Engineer: The target is a response regulator from Pseudomonas: MMCNLLLVDDHALIRAGVRALIADLPGYAVIGEASDGAQVLDLVRQLRPDIILLDISMKDTNGLDTLEQLLGEFPQSNVLILSMHTDPQMI

The starting minibinder is: PRRLIALIEVREDEDGNLLVYTAPVRGDPAALEKAREEISKVPPGESYGLPIEEAILAFLRAVPAAQ

The predicted pose of the binder on its target:
Amino acid sequence: MMCNLLLVDDHALIRAGVRALIADLPGYAVIGEASDGAQVLDLVRQLRPDIILLDISMKDTNGLDTLEQLLGEFPQSNVLILSMHTDPQMI
Amino acid sequence: PRRLIALIEVREDEDGNLLVYTAPVRGDPAALEKAREEISKVPPGESYGLPIEEAILAFLRAVPAAQ
């Protein structure tokens, strides 16, 4: 049985690192990615992931508003929230 | 099925080291704000969590994804 992950983070290096981590785990797959919180609800509706990794520190998106909308529409979602207080280019 | 929500907060210290903090967040946005407030009170140089990779793996194992 496959556990499907959606990655939402505007740090390309973080997404690449998570993809690499998940690629080594049997039973898990990254089925979608977004670098903009505006895409999150549409992607969740379309892909119905089991797990959402949501970076609330994305520079062009209010991540807390995105999280509230996500949990309001999909209250059963499993969400790993990432909050970064570093230089986005390095992380 | 019970949902799982967790927080990984990453801060950079003055030397450029990444400090990783993990906390459970259950059920609502107010719990998230409280968890972030508690993390913001941790003195610089103290760590309270796992490396990011280990924190992600721990969360994945806690989710009841095998149905």
């Amino acid at each position: 049985m496959m556990c499907n992950l959606l990655l939402v983070d505007d740090h390309a290096l973080i997404r690449a690192g998570v993809r690499a981590l998940i690629a080594d785990l049997p039973g898990y797959a990254v089925i979608g990615e977004a670098s903009d919180g505006a895409q999150v609800l549409d992607l969740v509706r379309q892909l119905r992931p089991d797990i959402i990794l949501l970076d609330i520190s994305m520079k062009d998106t209010n991540g807390l508003d995105t999280l509230e909308q996500l949990l309001g529409e999909f209250p059963q979602s499993n969400v790993l929230i990432l909050s970064m207080h570093t230089d986005p280019q390095m992380i | 099925p019970r949902r799982l929500i967790a927080l990984i907060e990453v801060r950079e210290d003055e030397d450029g080291n990444l400090l990783v903090y993990t906390a459970p967040v259950r059920g609502d946005p107010a719990a998230l704000e409280k968890a972030r407030e508690e993390i913001s009170k941790v003195p610089p140089g103290e760590s309270y969590g796992l490396p990011i990779e280990e924190a992600i793996l721990a969360f994945l194992r806690a989710v009841p994804a095998a149905q």

Analyst: Every structure and every gain, loss or tie described here is computed, not measured.

Engineer: What do the binder mutations L18->S in strand 2 and E53->L in helix 2 do?

Analyst: Predicted affinity decreases sharply. Beforehand, L18 grazes target T86 and E53 rests against target L21. The mutant has no reliable placement, so neither mutation can be singled out.

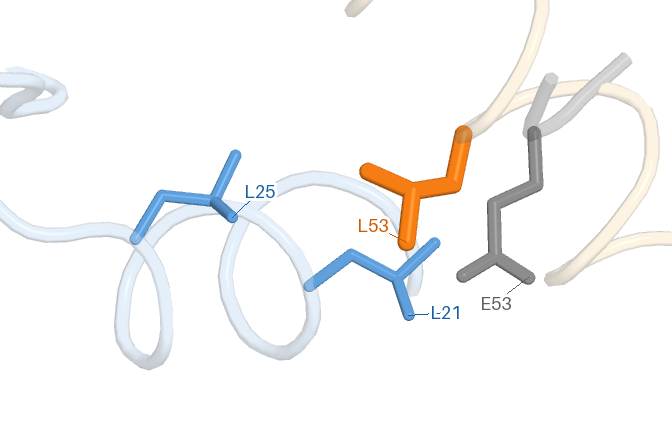
E53->L near target L21 and L25, with the old side chain gray, the new one orange and target residues blue. In every panel, a dashed line is a polar contact in that particular model; some don't hold up in repeat predictions, and the text doesn't count them.

Engineer: What about E53->L with R11->K in strand 1 and G49->I in helix 2?

Analyst: Computed binding goes up, making this the best design so far. Binder I49 reaches target L13 and I14, where glycine has no lasting contact. Binder L53 trades target L21 for G17 and V18, and K11 settles against target H85. Covering that nonpolar helix plausibly helps, though the three mutations share the credit.

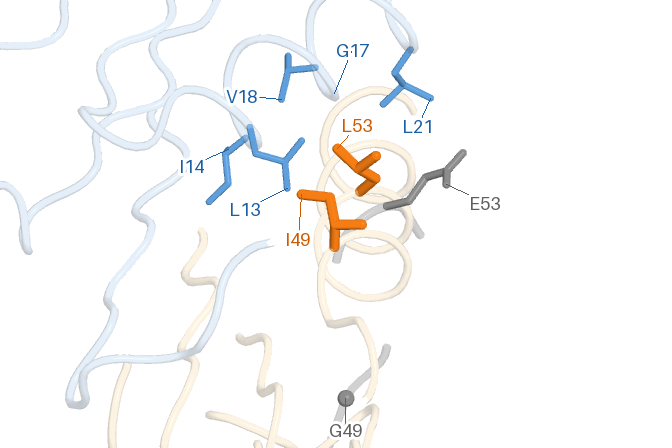
E53->L and G49->I with target L13, I14, G17, V18 and L21.

Engineer: On that design, how do I5->F in strand 1 and L18->Y fare?

Analyst: They rank far worse. Binder I5 normally lies against target L71 and I81, while L18 skims target T86. The rings may be too bulky, but there is no dependable pose to show it.

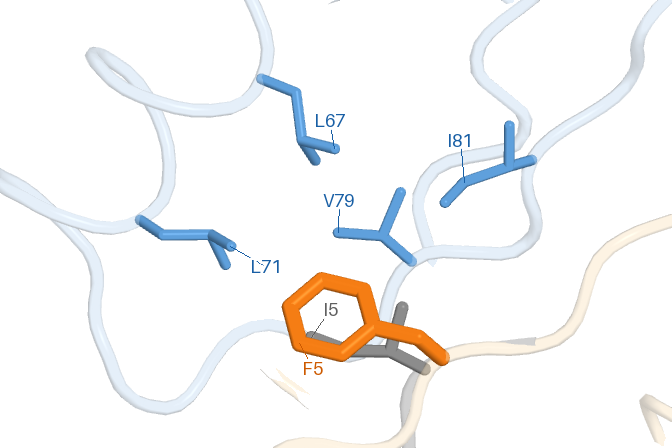
I5->F among target L67, L71, V79 and I81.

Engineer: And L18->Y with R3->M, in the opening loop?

Analyst: This pair is predicted to weaken binding greatly, leaving the pose uncertain. Binder R3 otherwise hydrogen-bonds to the backbone of target P75 and touches S77. Methionine's side chain cannot donate that bond, although L18->Y, common to both mutants, is also suspect.

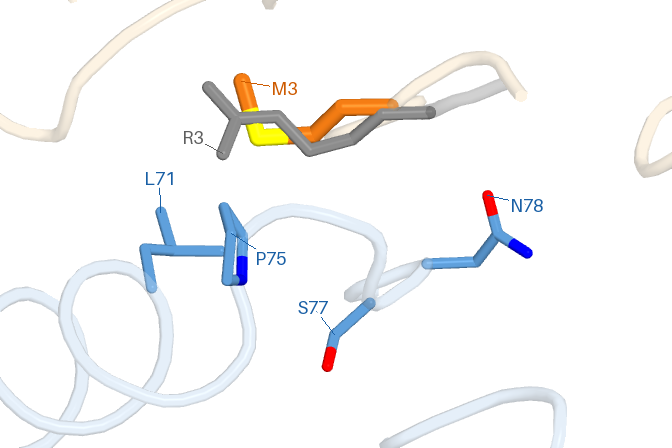
R3->M near target L71, P75, S77 and N78.

Engineer: What happens with E9->A in strand 1 and F59->H in helix 2?

Analyst: Computed binding goes down steeply, and no clear pose emerges. Binder E9 only brushes target S83 and H85, whereas F59 presses on target I51 and L80. Polar histidine may suit that greasy surface poorly, but its effect isn't isolated.

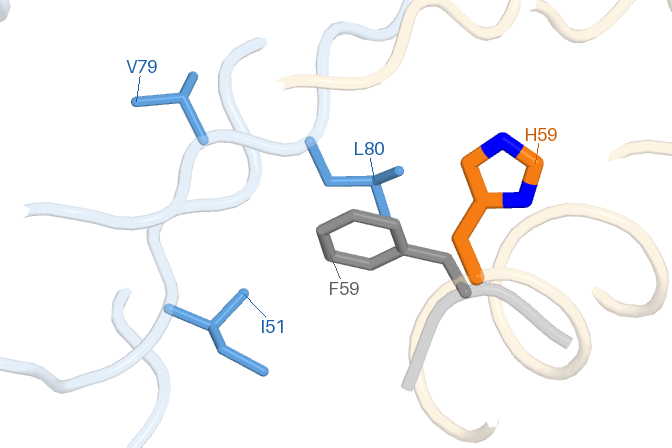
F59->H beside target I51, V79 and L80.

Engineer: How about L57->H alone, in helix 2?

Analyst: It ranks far worse and cannot be placed reliably. Binder L57 sits against target L21 and L25, which suggests that this leucine cluster needs a nonpolar partner.

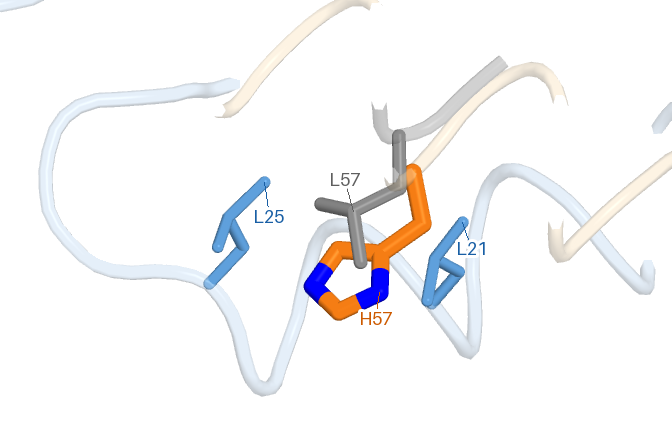
L57->H beside target L21 and L25.

Engineer: What comes of R3->D, L7->V in strand 1 and the loop mutation Y48->L?

Analyst: Predicted affinity decreases. Binder D3 loses arginine's hydrogen bond and scarcely reaches target P75. V7 still touches target I81, and position 48 moves from target M84 to M90, which binder L18 now also meets. The lost bond may matter, but the mutations' effects are entangled.

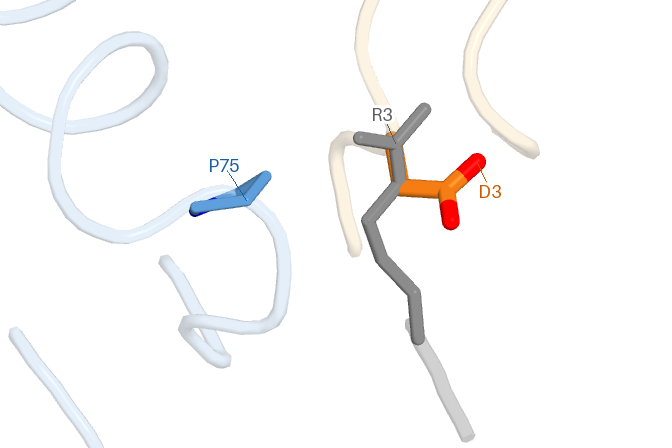
R3->D near target P75, with the old binder laid onto the new pose.

Engineer: And I56->V, in helix 2?

Analyst: It is predicted to weaken binding severely. Binder I56 contacts target L53 and L80, and the mutant has no trustworthy pose. Valine is just one carbon smaller, so packing may be delicate in this particular design.

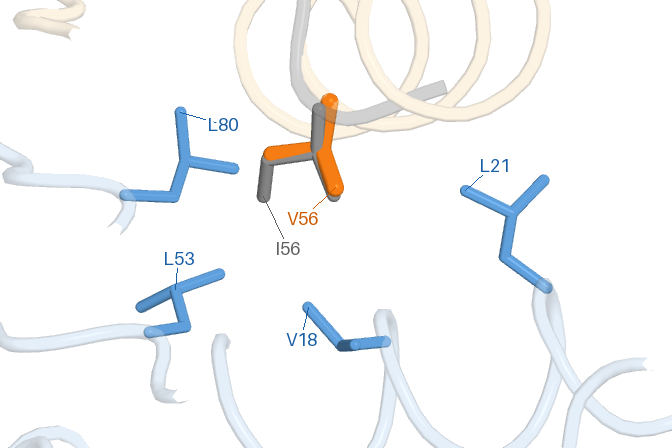
I56->V among target V18, L21, L53 and L80.

Engineer: What if I56->V comes with A6->G in strand 1?

Analyst: Predicted affinity increases, and both join the best design so far. Binder G6 keeps the backbone hydrogen bonds to target V79 and I81, while V56 touches target L21 and L80. Since valine alone does badly, glycine makes the difference here. Perhaps removing a methyl group lets the helix settle differently.

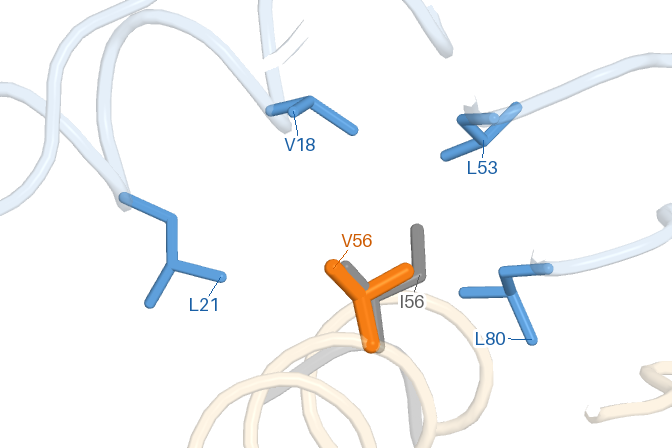
I56->V, in the mutant with A6->G, among target V18, L21, L53 and L80.

Engineer: From there, what do L7->V and Y48->F do?

Analyst: Computed binding goes down. Binder V7 retains target I81, and F48 leans on target M84, which tyrosine only skims along with L13 and I14. Elsewhere, binder I5 loses target L71 and binder V63 loses target N78, possibly outweighing that closer fit.

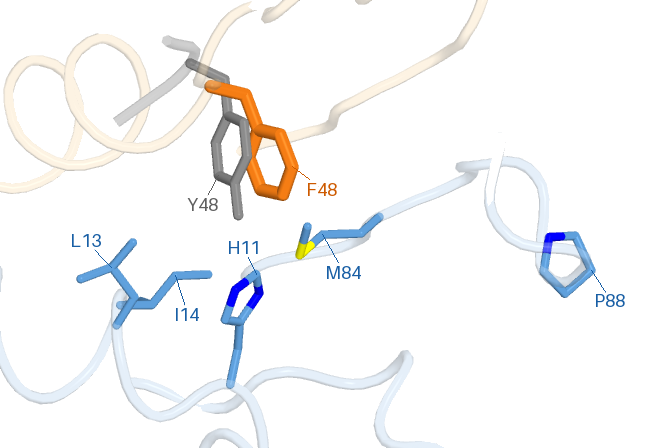
Y48->F near target H11, L13, I14, M84 and P88.

Engineer: How does S40->A in strand 3 fare?

Analyst: Predicted affinity is essentially unchanged. Neither residue makes lasting contact with the target, and serine stays.

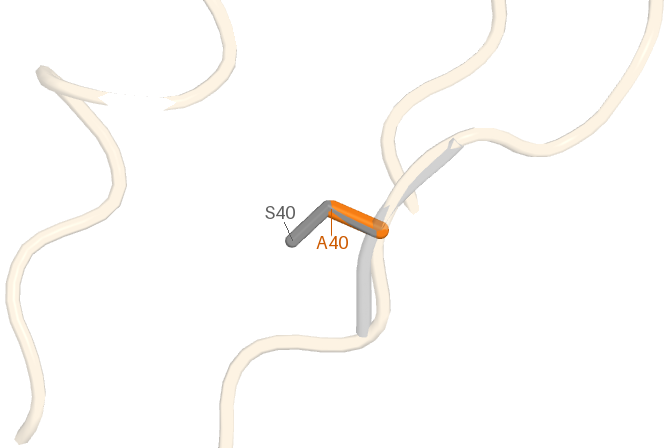
S40->A, with no target residue close enough to draw.

Engineer: What about P24->T in strand 2 and G27->E in the following loop?

Analyst: The mutant ranks better and becomes the best design so far. Neither position has steady target contact before or after, yet binder R3 gains a hydrogen bond to the backbone of target L71 and packing against P75 and S77. The effect seems indirect, and the contacts don't reveal its route.

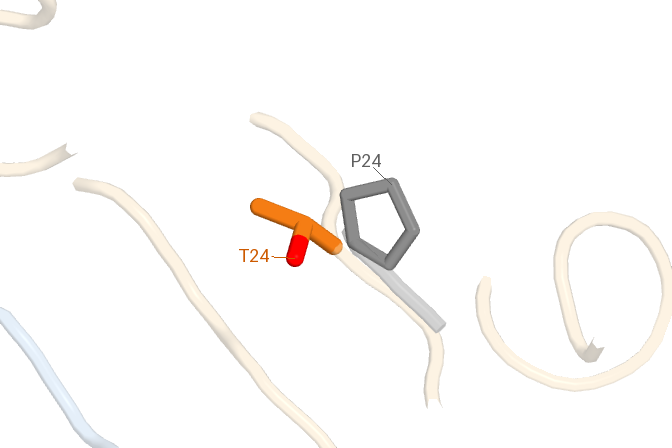
P24->T, with no target residue close enough to draw.

Engineer: And L18->S by itself on this design?

Analyst: It is predicted to strengthen binding and is carried forward. Binder L18 has no steady contact here, and S18 merely grazes target T86. However, binder S47 gains a hydrogen bond to the backbone of target M90, while Y48 leaves target M84 to pack against and hydrogen-bond with T86. The smaller serine may give that loop room. Its earlier poor showing evidently depends on the surrounding sequence.

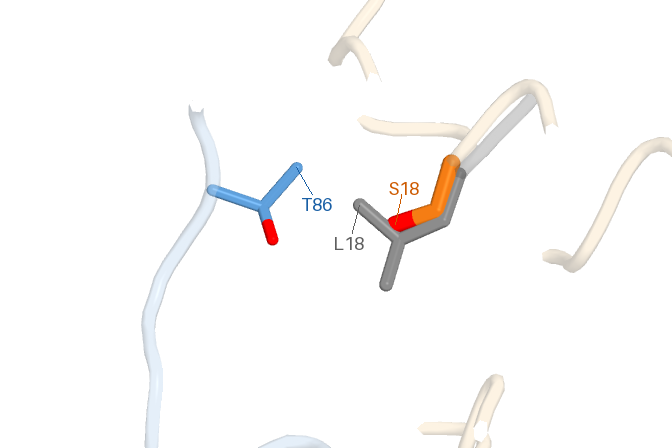
L18->S near target T86.

Engineer: What does L7->N do?

Analyst: Predicted affinity decreases greatly. Binder N7 still meets target I81, but an amide is probably a poor substitute for leucine against a hydrocarbon side chain. Binder R3 also loses its bonds to the backbone of target L71 and F74, and a new contact between binder E12 and target T86 doesn't compensate.

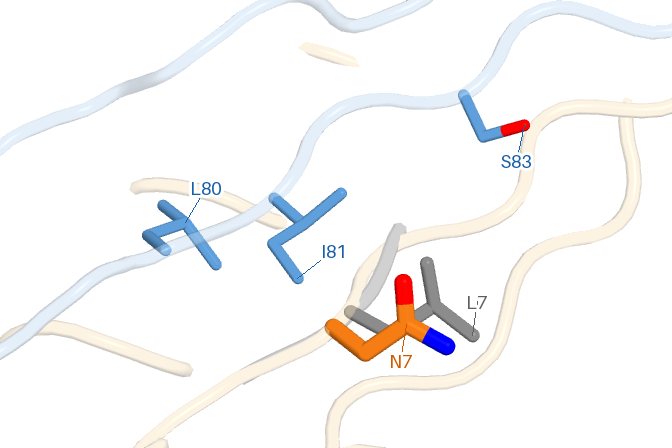
L7->N beside target L80, I81 and S83.

Engineer: How about R3->K with L4->R in strand 1?

Analyst: Computed binding holds about level, so neither is kept. Binder K3 retains the bond to target P75 but not those to L71 and F74, and Y48 loses its backbone bond to target M90. R4 preserves leucine's bonds to target N78 and V79, which use the binder's backbone. The contacts don't explain why the losses cost so little.

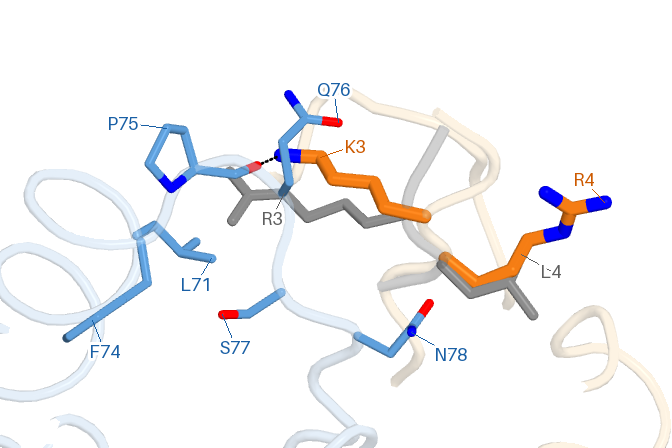
R3->K and L4->R near target L71 and F74 through N78.

Engineer: What happens with L7->V and L53->Q in the binder?

Analyst: The mutant ranks far worse, and its pose shifts. V7 keeps target I81, while Q53 hydrogen-bonds to the backbone of target G17 but gives up V18. Binder R3 loses its bonds to target L71 and F74, and P29 leaves L71. Glutamine may cover the target helix less well, although L7->V could contribute.

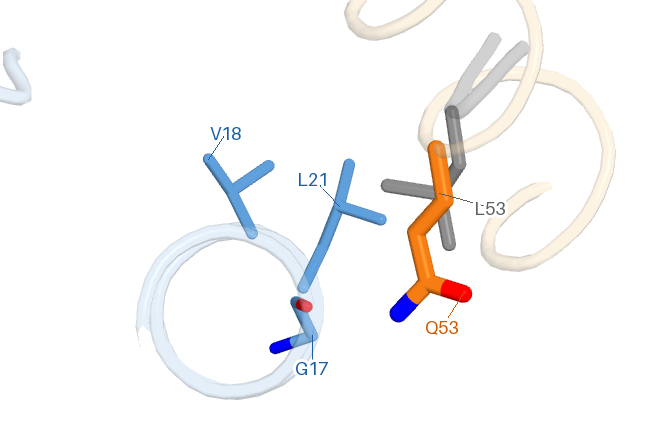
L53->Q beside target G17, V18 and L21.

Engineer: And F59->H with P64->V, both in helix 2?

Analyst: Computed binding goes down sharply, with no credible pose. Binder F59 otherwise lies on target V79 and L80, whereas P64 has no steady partner. Histidine is again the likelier culprit, though it never appears alone.

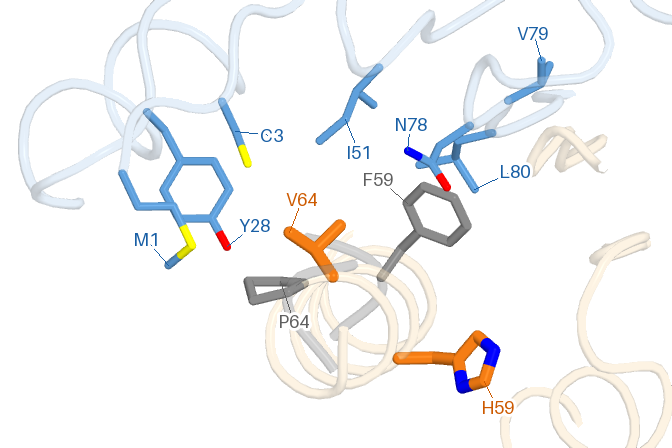
F59->H and P64->V near target Y28, I51, N78, V79 and L80, with the mutant laid onto the earlier design's pose.

Engineer: What about I8->W in strand 1 with Y48->R?

Analyst: They are predicted to weaken binding drastically, and the placement is uncertain. Binder I8 normally fits against target L80 and L82 while its backbone pairs with I81 and S83. Y48 nestles against target T86, M90 and I91, hydrogen-bonding to T86, D87 and M90. Tryptophan could crowd the paired strands, and arginine could disrupt the loop's network.

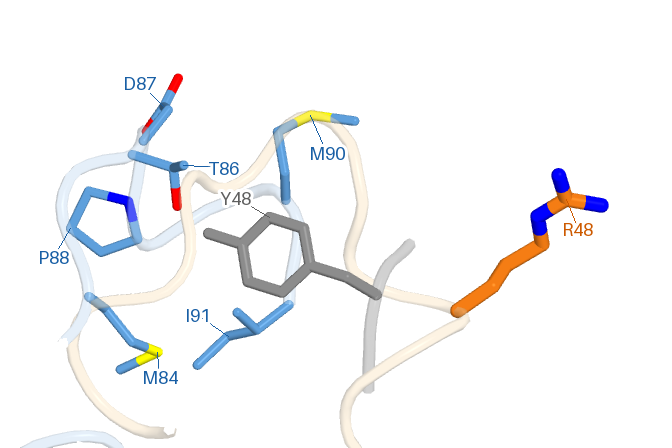
Y48->R near target M84, T86, D87, M90 and I91, with the mutant laid onto the earlier design's pose.

Engineer: Which design is best overall?

Analyst: The one carrying A6->G, R11->K, L18->S, P24->T, G27->E, G49->I, E53->L and I56->V. It ranks far better than the start and has a confidently predicted interface.

Its sequence is: PRRLIGLIEVKEDEDGNSLVYTATVREDPAALEKAREEISKVPPGESYILPILEAVLAFLRAVPAAQ

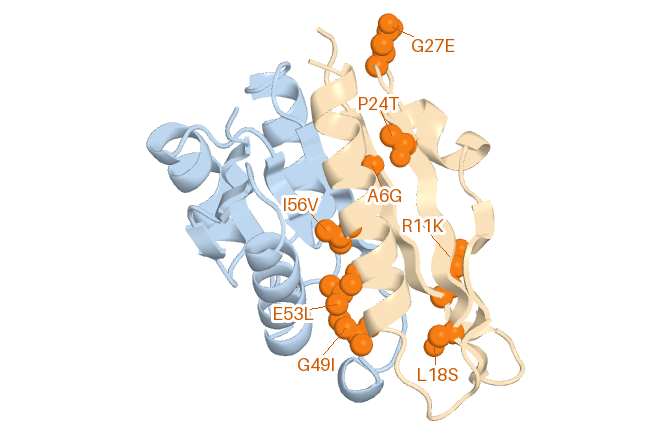
The whole final complex, with the target pale blue, the binder pale orange and side chains that differ from the start as orange spheres.

Engineer: What does this target want from a binder?

Analyst: The predictions favor a strand that pairs with the target's own, using the backbone of binder positions 4, 6, 8 and 10 along target N78 to H85. Aliphatic L7 and I8 cover target L80, I81 and L82.

They also favor a nonpolar face on helix 2. Binder I49, L53 and L57 follow the target from L13 to L25, while V56, F59, L60 and V63 cover its strands. Valine at 56 is favored only alongside glycine at 6.

At the edges, they favor arginine or perhaps lysine at binder position 3, donating hydrogen bonds to the target backbone around P75. Tyrosine at 48 offers both a ring and a hydroxyl near target T86, apparently helped by a small serine at 18.

The clearest things to avoid are asparagine at 7 and histidine at 57. Polar residues at 53 or 59, valine at 7, large rings at 5, 8 or 18, and replacements for Y48 also look unfavorable, though that evidence comes only from combined mutations.